Scientist: The target is a ParE-like toxin domain-containing protein from a bacterial type II toxin-antitoxin system.

Target sequence: MWEVRGTARVAKNLKKLQRNIREVVNKGFAVLGQSPFKGKTLKGYSGLRSLAITAPGGEYRIVYTLKPEDKVVLVILVGPREGFYEQLKLLLE

Starting nanobody, numbered sequentially along the chain: QVQLVESGGRLVQTGGSLRLSCAASGDTSSIFTMGWFRQAPGKEREFVAAIALYIDKSYYADSVAGRFTISRDNAKNTVALQMNSLKPEDTAIYYCAASNSLNVRSGYAYWGQGTQVTVSS

All structures and binding effects here are computed from modelled interfaces, not measured.

Does changing the binder's S to L at position 29 and Y to F at position 54 gain affinity?

Colleague: No, predicted affinity is about unchanged, so the starting design remains the baseline. Either side chain at 29 only grazes target A8 and A11. In CDR2, F54 keeps the backbone hydrogen bond to target R22 and the packing on L14, while trading A11 and K15 for N26 and F29. The tyrosine hydroxyl seems dispensable in this setting.

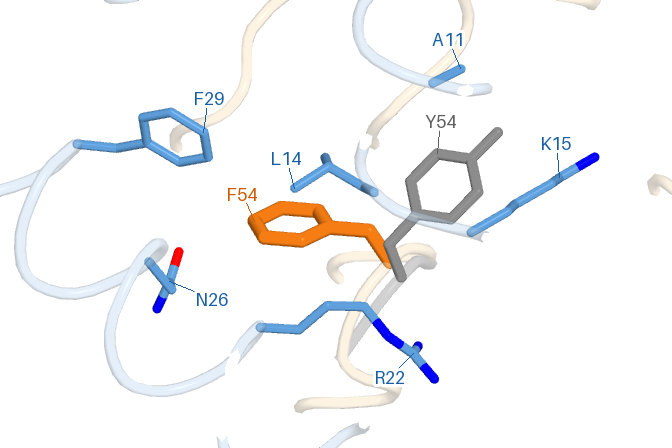
Y to F at position 54 near target A11, L14, K15, R22, N26 and F29, with the old side chain gray, the new one orange and target residues blue. Only one of the repeated predictions is pictured each time, with dashes for its possible hydrogen bonds; only those that persist from model to model count as bonds in the text.

Scientist: What's the binding outcome of F to S at position 32 with Y to W at position 54?

Colleague: A large predicted reduction, with no reliable pose. In the baseline, F32 of CDR1 lies against target G6, T7, V10, A11 and L14. Serine is probably too small and polar to cover that mostly nonpolar patch, though the bulkier W54 may contribute.

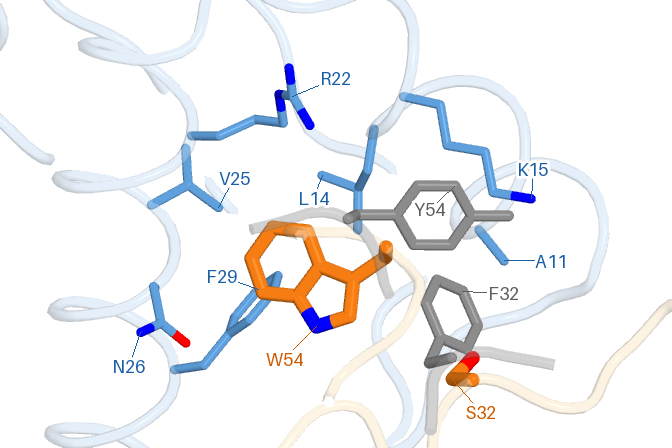
Y to W at position 54 and F to S at position 32, with target A11, L14, K15, R22, N26 and F29.

Scientist: Is binding preserved, improved or reduced after I to L at position 55 and L to F at position 102?

Colleague: Greatly improved in the prediction, and this mutant becomes the baseline. In CDR3, F102 retains the backbone pairing with target V4 and the packing on V4 and F29, and now reaches R5 and G6. L55 keeps its backbone hydrogen bond to target R19 and adds E23 to its packing on R22 and N26. Binder Y54 also gains a hydrogen bond to target N26. The broader ring at 102 plausibly fills its site better, but either substitution could drive the gain.

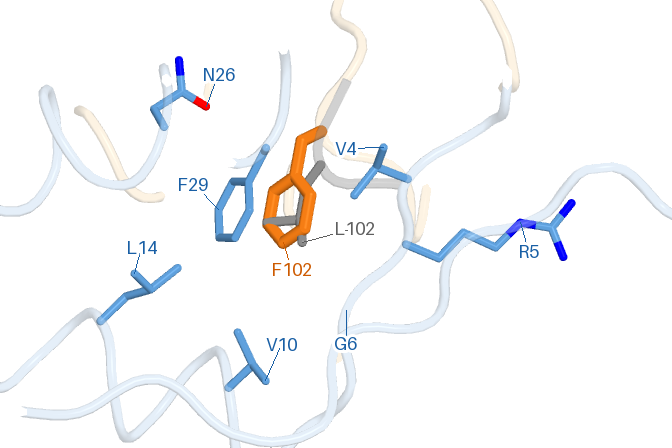
L to F at position 102, with target V4, R5, G6, V10, L14, N26 and F29.

Scientist: Do F to K at position 32 and L to K at position 55 make the binder stick better?

Colleague: No, predicted binding is far worse, and the complex cannot be placed with confidence. K32 would bring charge to the nonpolar patch, while K55 would sit by target R19 and R22, where repulsion could outweigh any attraction to E23.

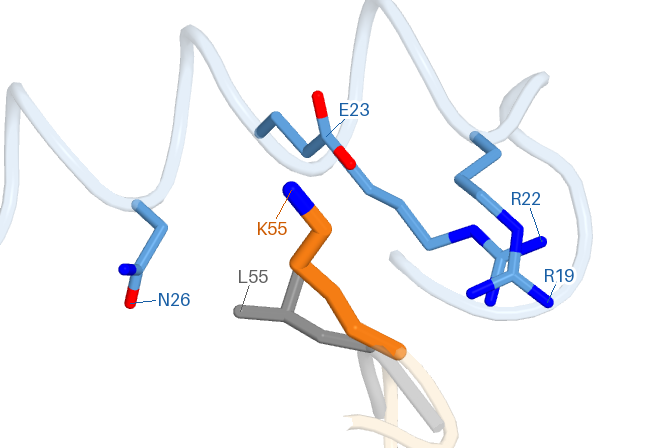
L to K at position 55, laid onto the baseline pose, with target R19, R22, E23 and N26.

Scientist: Is the mutant with F to M at position 32 and F to L at position 102 a weaker or stronger partner?

Colleague: Much weaker, the model suggests. M32 still touches target G6, T7 and A11 but misses V10 and L14. L102 keeps its backbone pairing yet stops packing on target V4 and R5, and binder Y54 loses its hydrogen bonds to target R22 and N26. Both replacements are hydrophobic, so ring shape seems to matter at one or both positions.

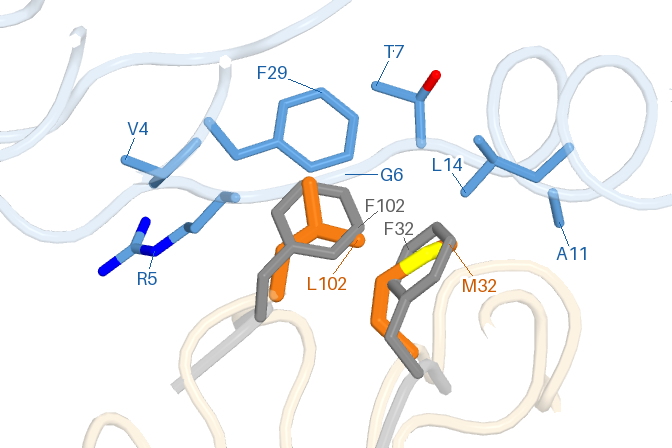
F to L at position 102 and F to M at position 32, with target V4, R5, G6, T7, A11, L14 and F29.

Scientist: Is there an affinity gain from F to R at position 32 with Y to N at position 54?

Colleague: No, predicted affinity falls sharply, and no dependable pose emerges. Both original rings rest on target L14, and charged or small polar replacements would probably cover it poorly.

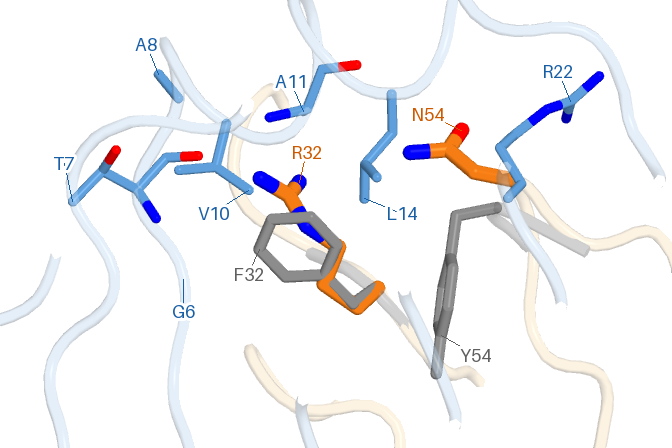
F to R at position 32 and Y to N at position 54, laid onto the baseline pose, with target G6, T7, V10, A11, L14 and R22.

Scientist: What happens to binding with S to R at position 30 and G to N at position 107?

Colleague: A steep computed drop. S30 packs on target T7, whereas R30 merely brushes G6 and A8. Position 107 hardly meets target E3 either way. Further off, binder Y54 loses target N26 and L55 loses E23. The larger side chains may shift the binder's seating, but the contacts don't fully explain so large a loss.

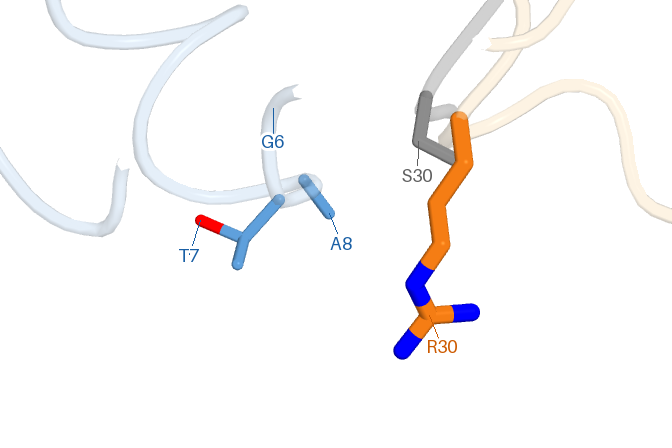
S to R at position 30, with target G6, T7 and A8.

Scientist: Do A to K at position 52 and N to G at position 103 preserve, improve or reduce binding?

Colleague: They improve predicted binding, and both carry into the new baseline. A52 has no steady contact, but the long K52 reaches target N26 with a hydrogen bond. Neither N103 in the previous baseline nor G103 holds a steady contact. Next door, F102 adds target V75, while S101 gives up a hydrogen bond to the target V4 backbone. Glycine may let the loop settle, though its share cannot be separated from the lysine's.

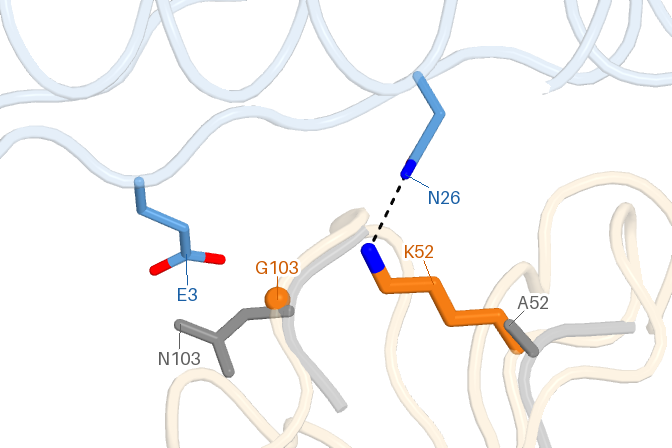
A to K at position 52 and N to G at position 103, with target E3 and N26.

Scientist: Does the binder hold on better with F to S at position 32 and F to Y at position 102?

Colleague: No, it is expected to bind far worse, and its pose is uncertain. S32 again removes the ring from the target's V10, A11 and L14 patch. Y102 would add a hydroxyl near target F29 and V75, but S32 could account for the loss alone.

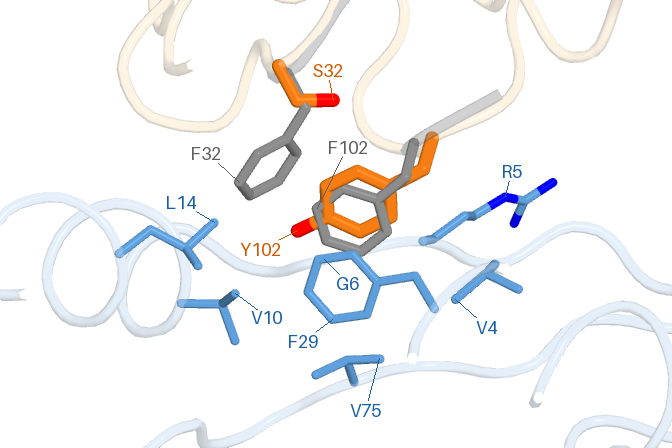
F to Y at position 102 and F to S at position 32, laid onto the baseline pose, with target V4, R5, G6, V10, L14, F29 and V75.

Scientist: Do S to F at position 29 and S to T at position 101 give a weaker or stronger partner?

Colleague: A far weaker one in the prediction, with no settled pose. S29 only skims target A8 and A11, and S101 packs on target E3. Crowding is possible at either site, but these light contacts leave the result unexplained.

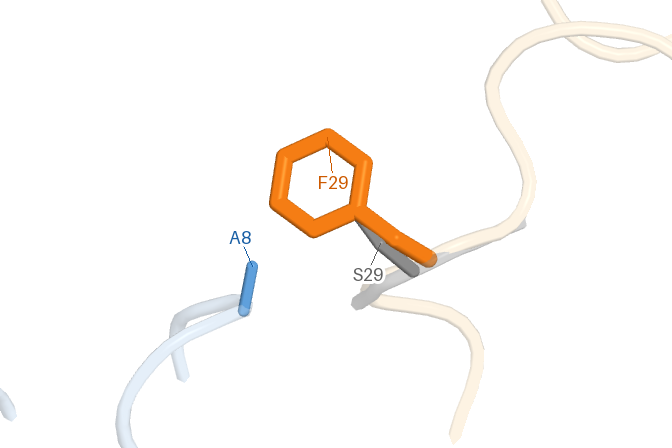
S to F at position 29, laid onto the baseline pose, with target A8.

Scientist: Does affinity rise with F to I at position 32 and Y to S at position 54?

Colleague: No, modelled affinity drops heavily, without a trustworthy pose. Isoleucine is nonpolar but lacks the flat face of F32, and serine probably cannot span target L14 and N26 as Y54 does.

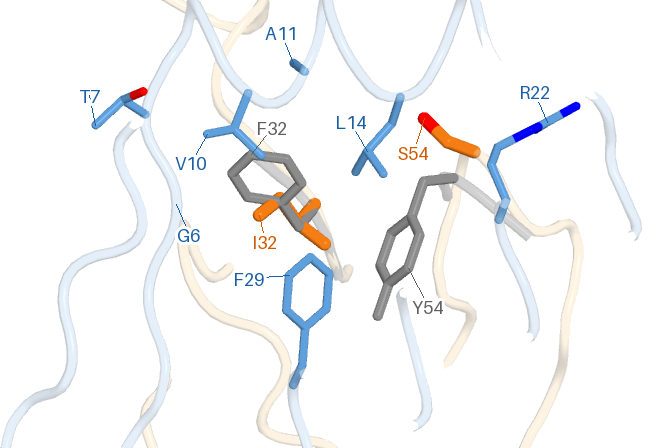
F to I at position 32 and Y to S at position 54, laid onto the baseline pose, with target G6, T7, V10, A11, L14, R22 and F29.

Scientist: What's the outcome of Y to M at position 54 with S to F at position 101?

Colleague: A large reduction in predicted binding, with the placement unresolved. M54 gives up the ring that lies on target L14 and N26. F101 would put a bulky nonpolar group by the acidic target E3, which may also hurt.

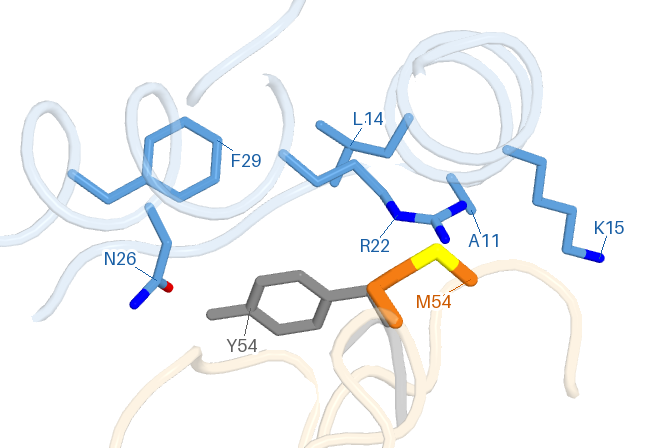
Y to M at position 54, with target A11, L14, K15, R22, N26 and F29.

Scientist: Is binding kept, improved or reduced by Y to W at position 54 and N to G at position 100?

Colleague: Strongly reduced, as computed, and no convincing pose appears. Binder N100 pairs backbone to backbone with target G6. Glycine could still do that, but might loosen the loop. Tryptophan may also be too big for the site between target L14 and N26.

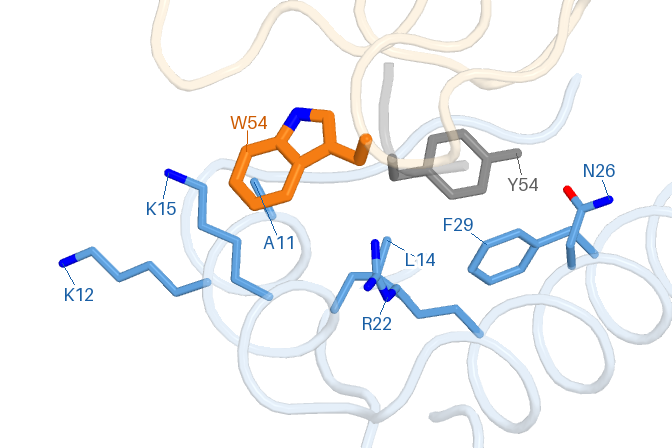
Y to W at position 54, laid onto the baseline pose, with target A11, L14, K15, R22, N26 and F29.

Scientist: Do S to K at position 101 and F to M at position 102 tighten binding?

Colleague: No, predicted binding is much worse, with no secure pose. Lysine might seem suited to target E3, but any attraction fails to rescue this pair. Flexible M102 may fill the site around target V4, F29 and V75 less well than the ring.

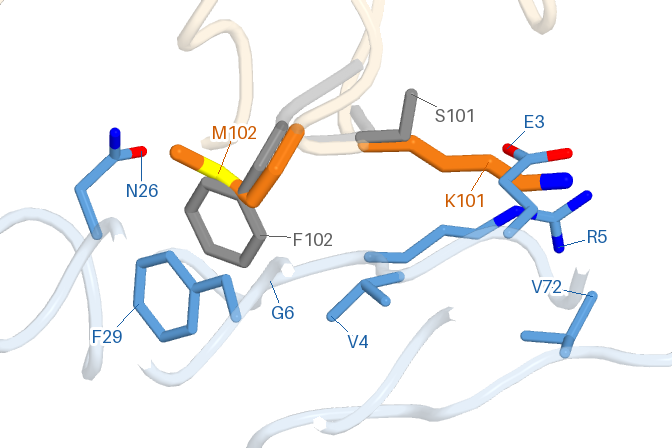
F to M at position 102 and S to K at position 101, laid onto the baseline pose, with target E3, V4, R5, G6 and F29.

Scientist: Is the mutant with F to Q at position 32 and S to N at position 101 stronger or weaker?

Colleague: Far weaker by prediction, and its position on the target is unclear. Q32 would offer a polar amide to target V10, A11 and L14, and N101 adds bulk beside target E3. Either could be responsible.

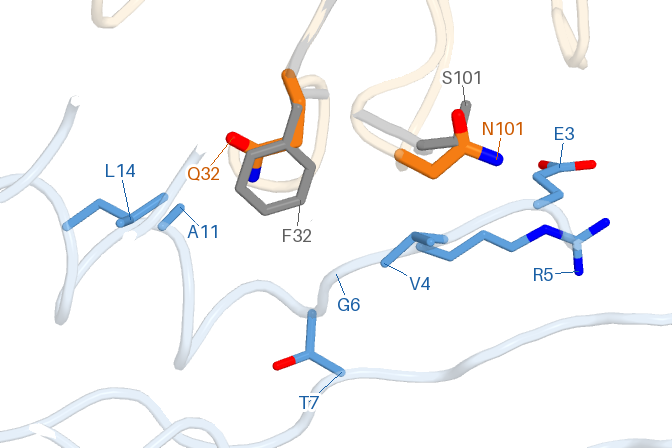
F to Q at position 32 and S to N at position 101, laid onto the baseline pose, with target E3, V4, G6, T7, A11 and L14.

Scientist: Is affinity gained with S to A at position 30 and F to P at position 32?

Colleague: No, expected affinity is greatly reduced, with no reliable pose. A30 is a modest change beside target T7. Proline removes the ring and constrains the CDR1 backbone, making it the likelier cause.

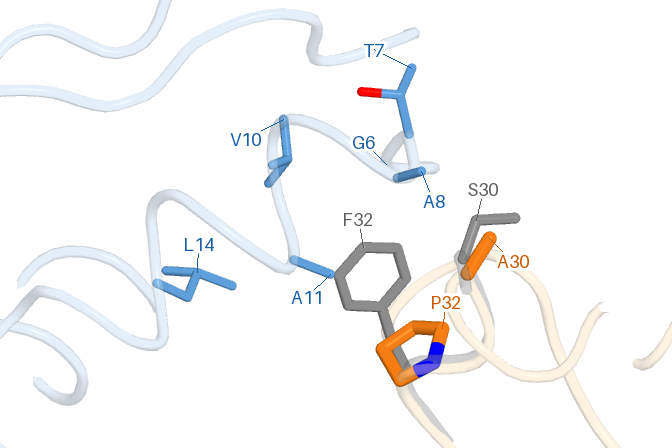
F to P at position 32 and S to A at position 30, laid onto the baseline pose, with target G6, T7, A8, V10, A11 and L14.

Scientist: Which design comes out best overall?

Colleague: The one carrying A to K at position 52, I to L at position 55, L to F at position 102 and N to G at position 103. Its modelled interface is confident, and its predicted binding is far better than the starting design's.

Its sequence is: QVQLVESGGRLVQTGGSLRLSCAASGDTSSIFTMGWFRQAPGKEREFVAAIKLYLDKSYYADSVAGRFTISRDNAKNTVALQMNSLKPEDTAIYYCAASNSFGVRSGYAYWGQGTQVTVSS

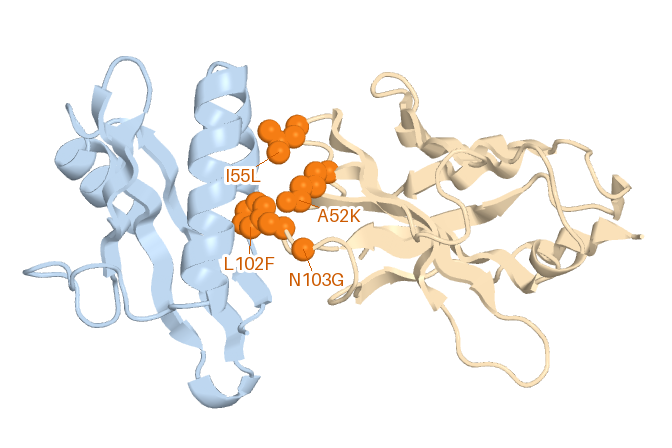
The whole final complex, with the target pale blue, the binder pale orange and side chains that differ from the start as orange spheres.

Scientist: What does this target want from a binder?

Colleague: The predictions favor phenylalanine at binder position 32, covering target V10, A11 and L14, and at 102, against target V4, F29 and V75. They favor a tyrosine-sized ring at 54, with leucine at 55 and lysine at 52 joining it around target N26. Backbone hydrogen bonds from 54 and 55 to target R22 and R19, and from 100 and 102 to target G6 and V4, appear to anchor the loops. Serine suits 30 and 101, and glycine is accommodated at 103.

They disfavor replacing F32, putting tryptophan or a nonaromatic residue at 54, giving up the ring at 102, and enlarging 30 or 101. Since every mutant pairs substitutions, these preferences for individual positions remain inferences.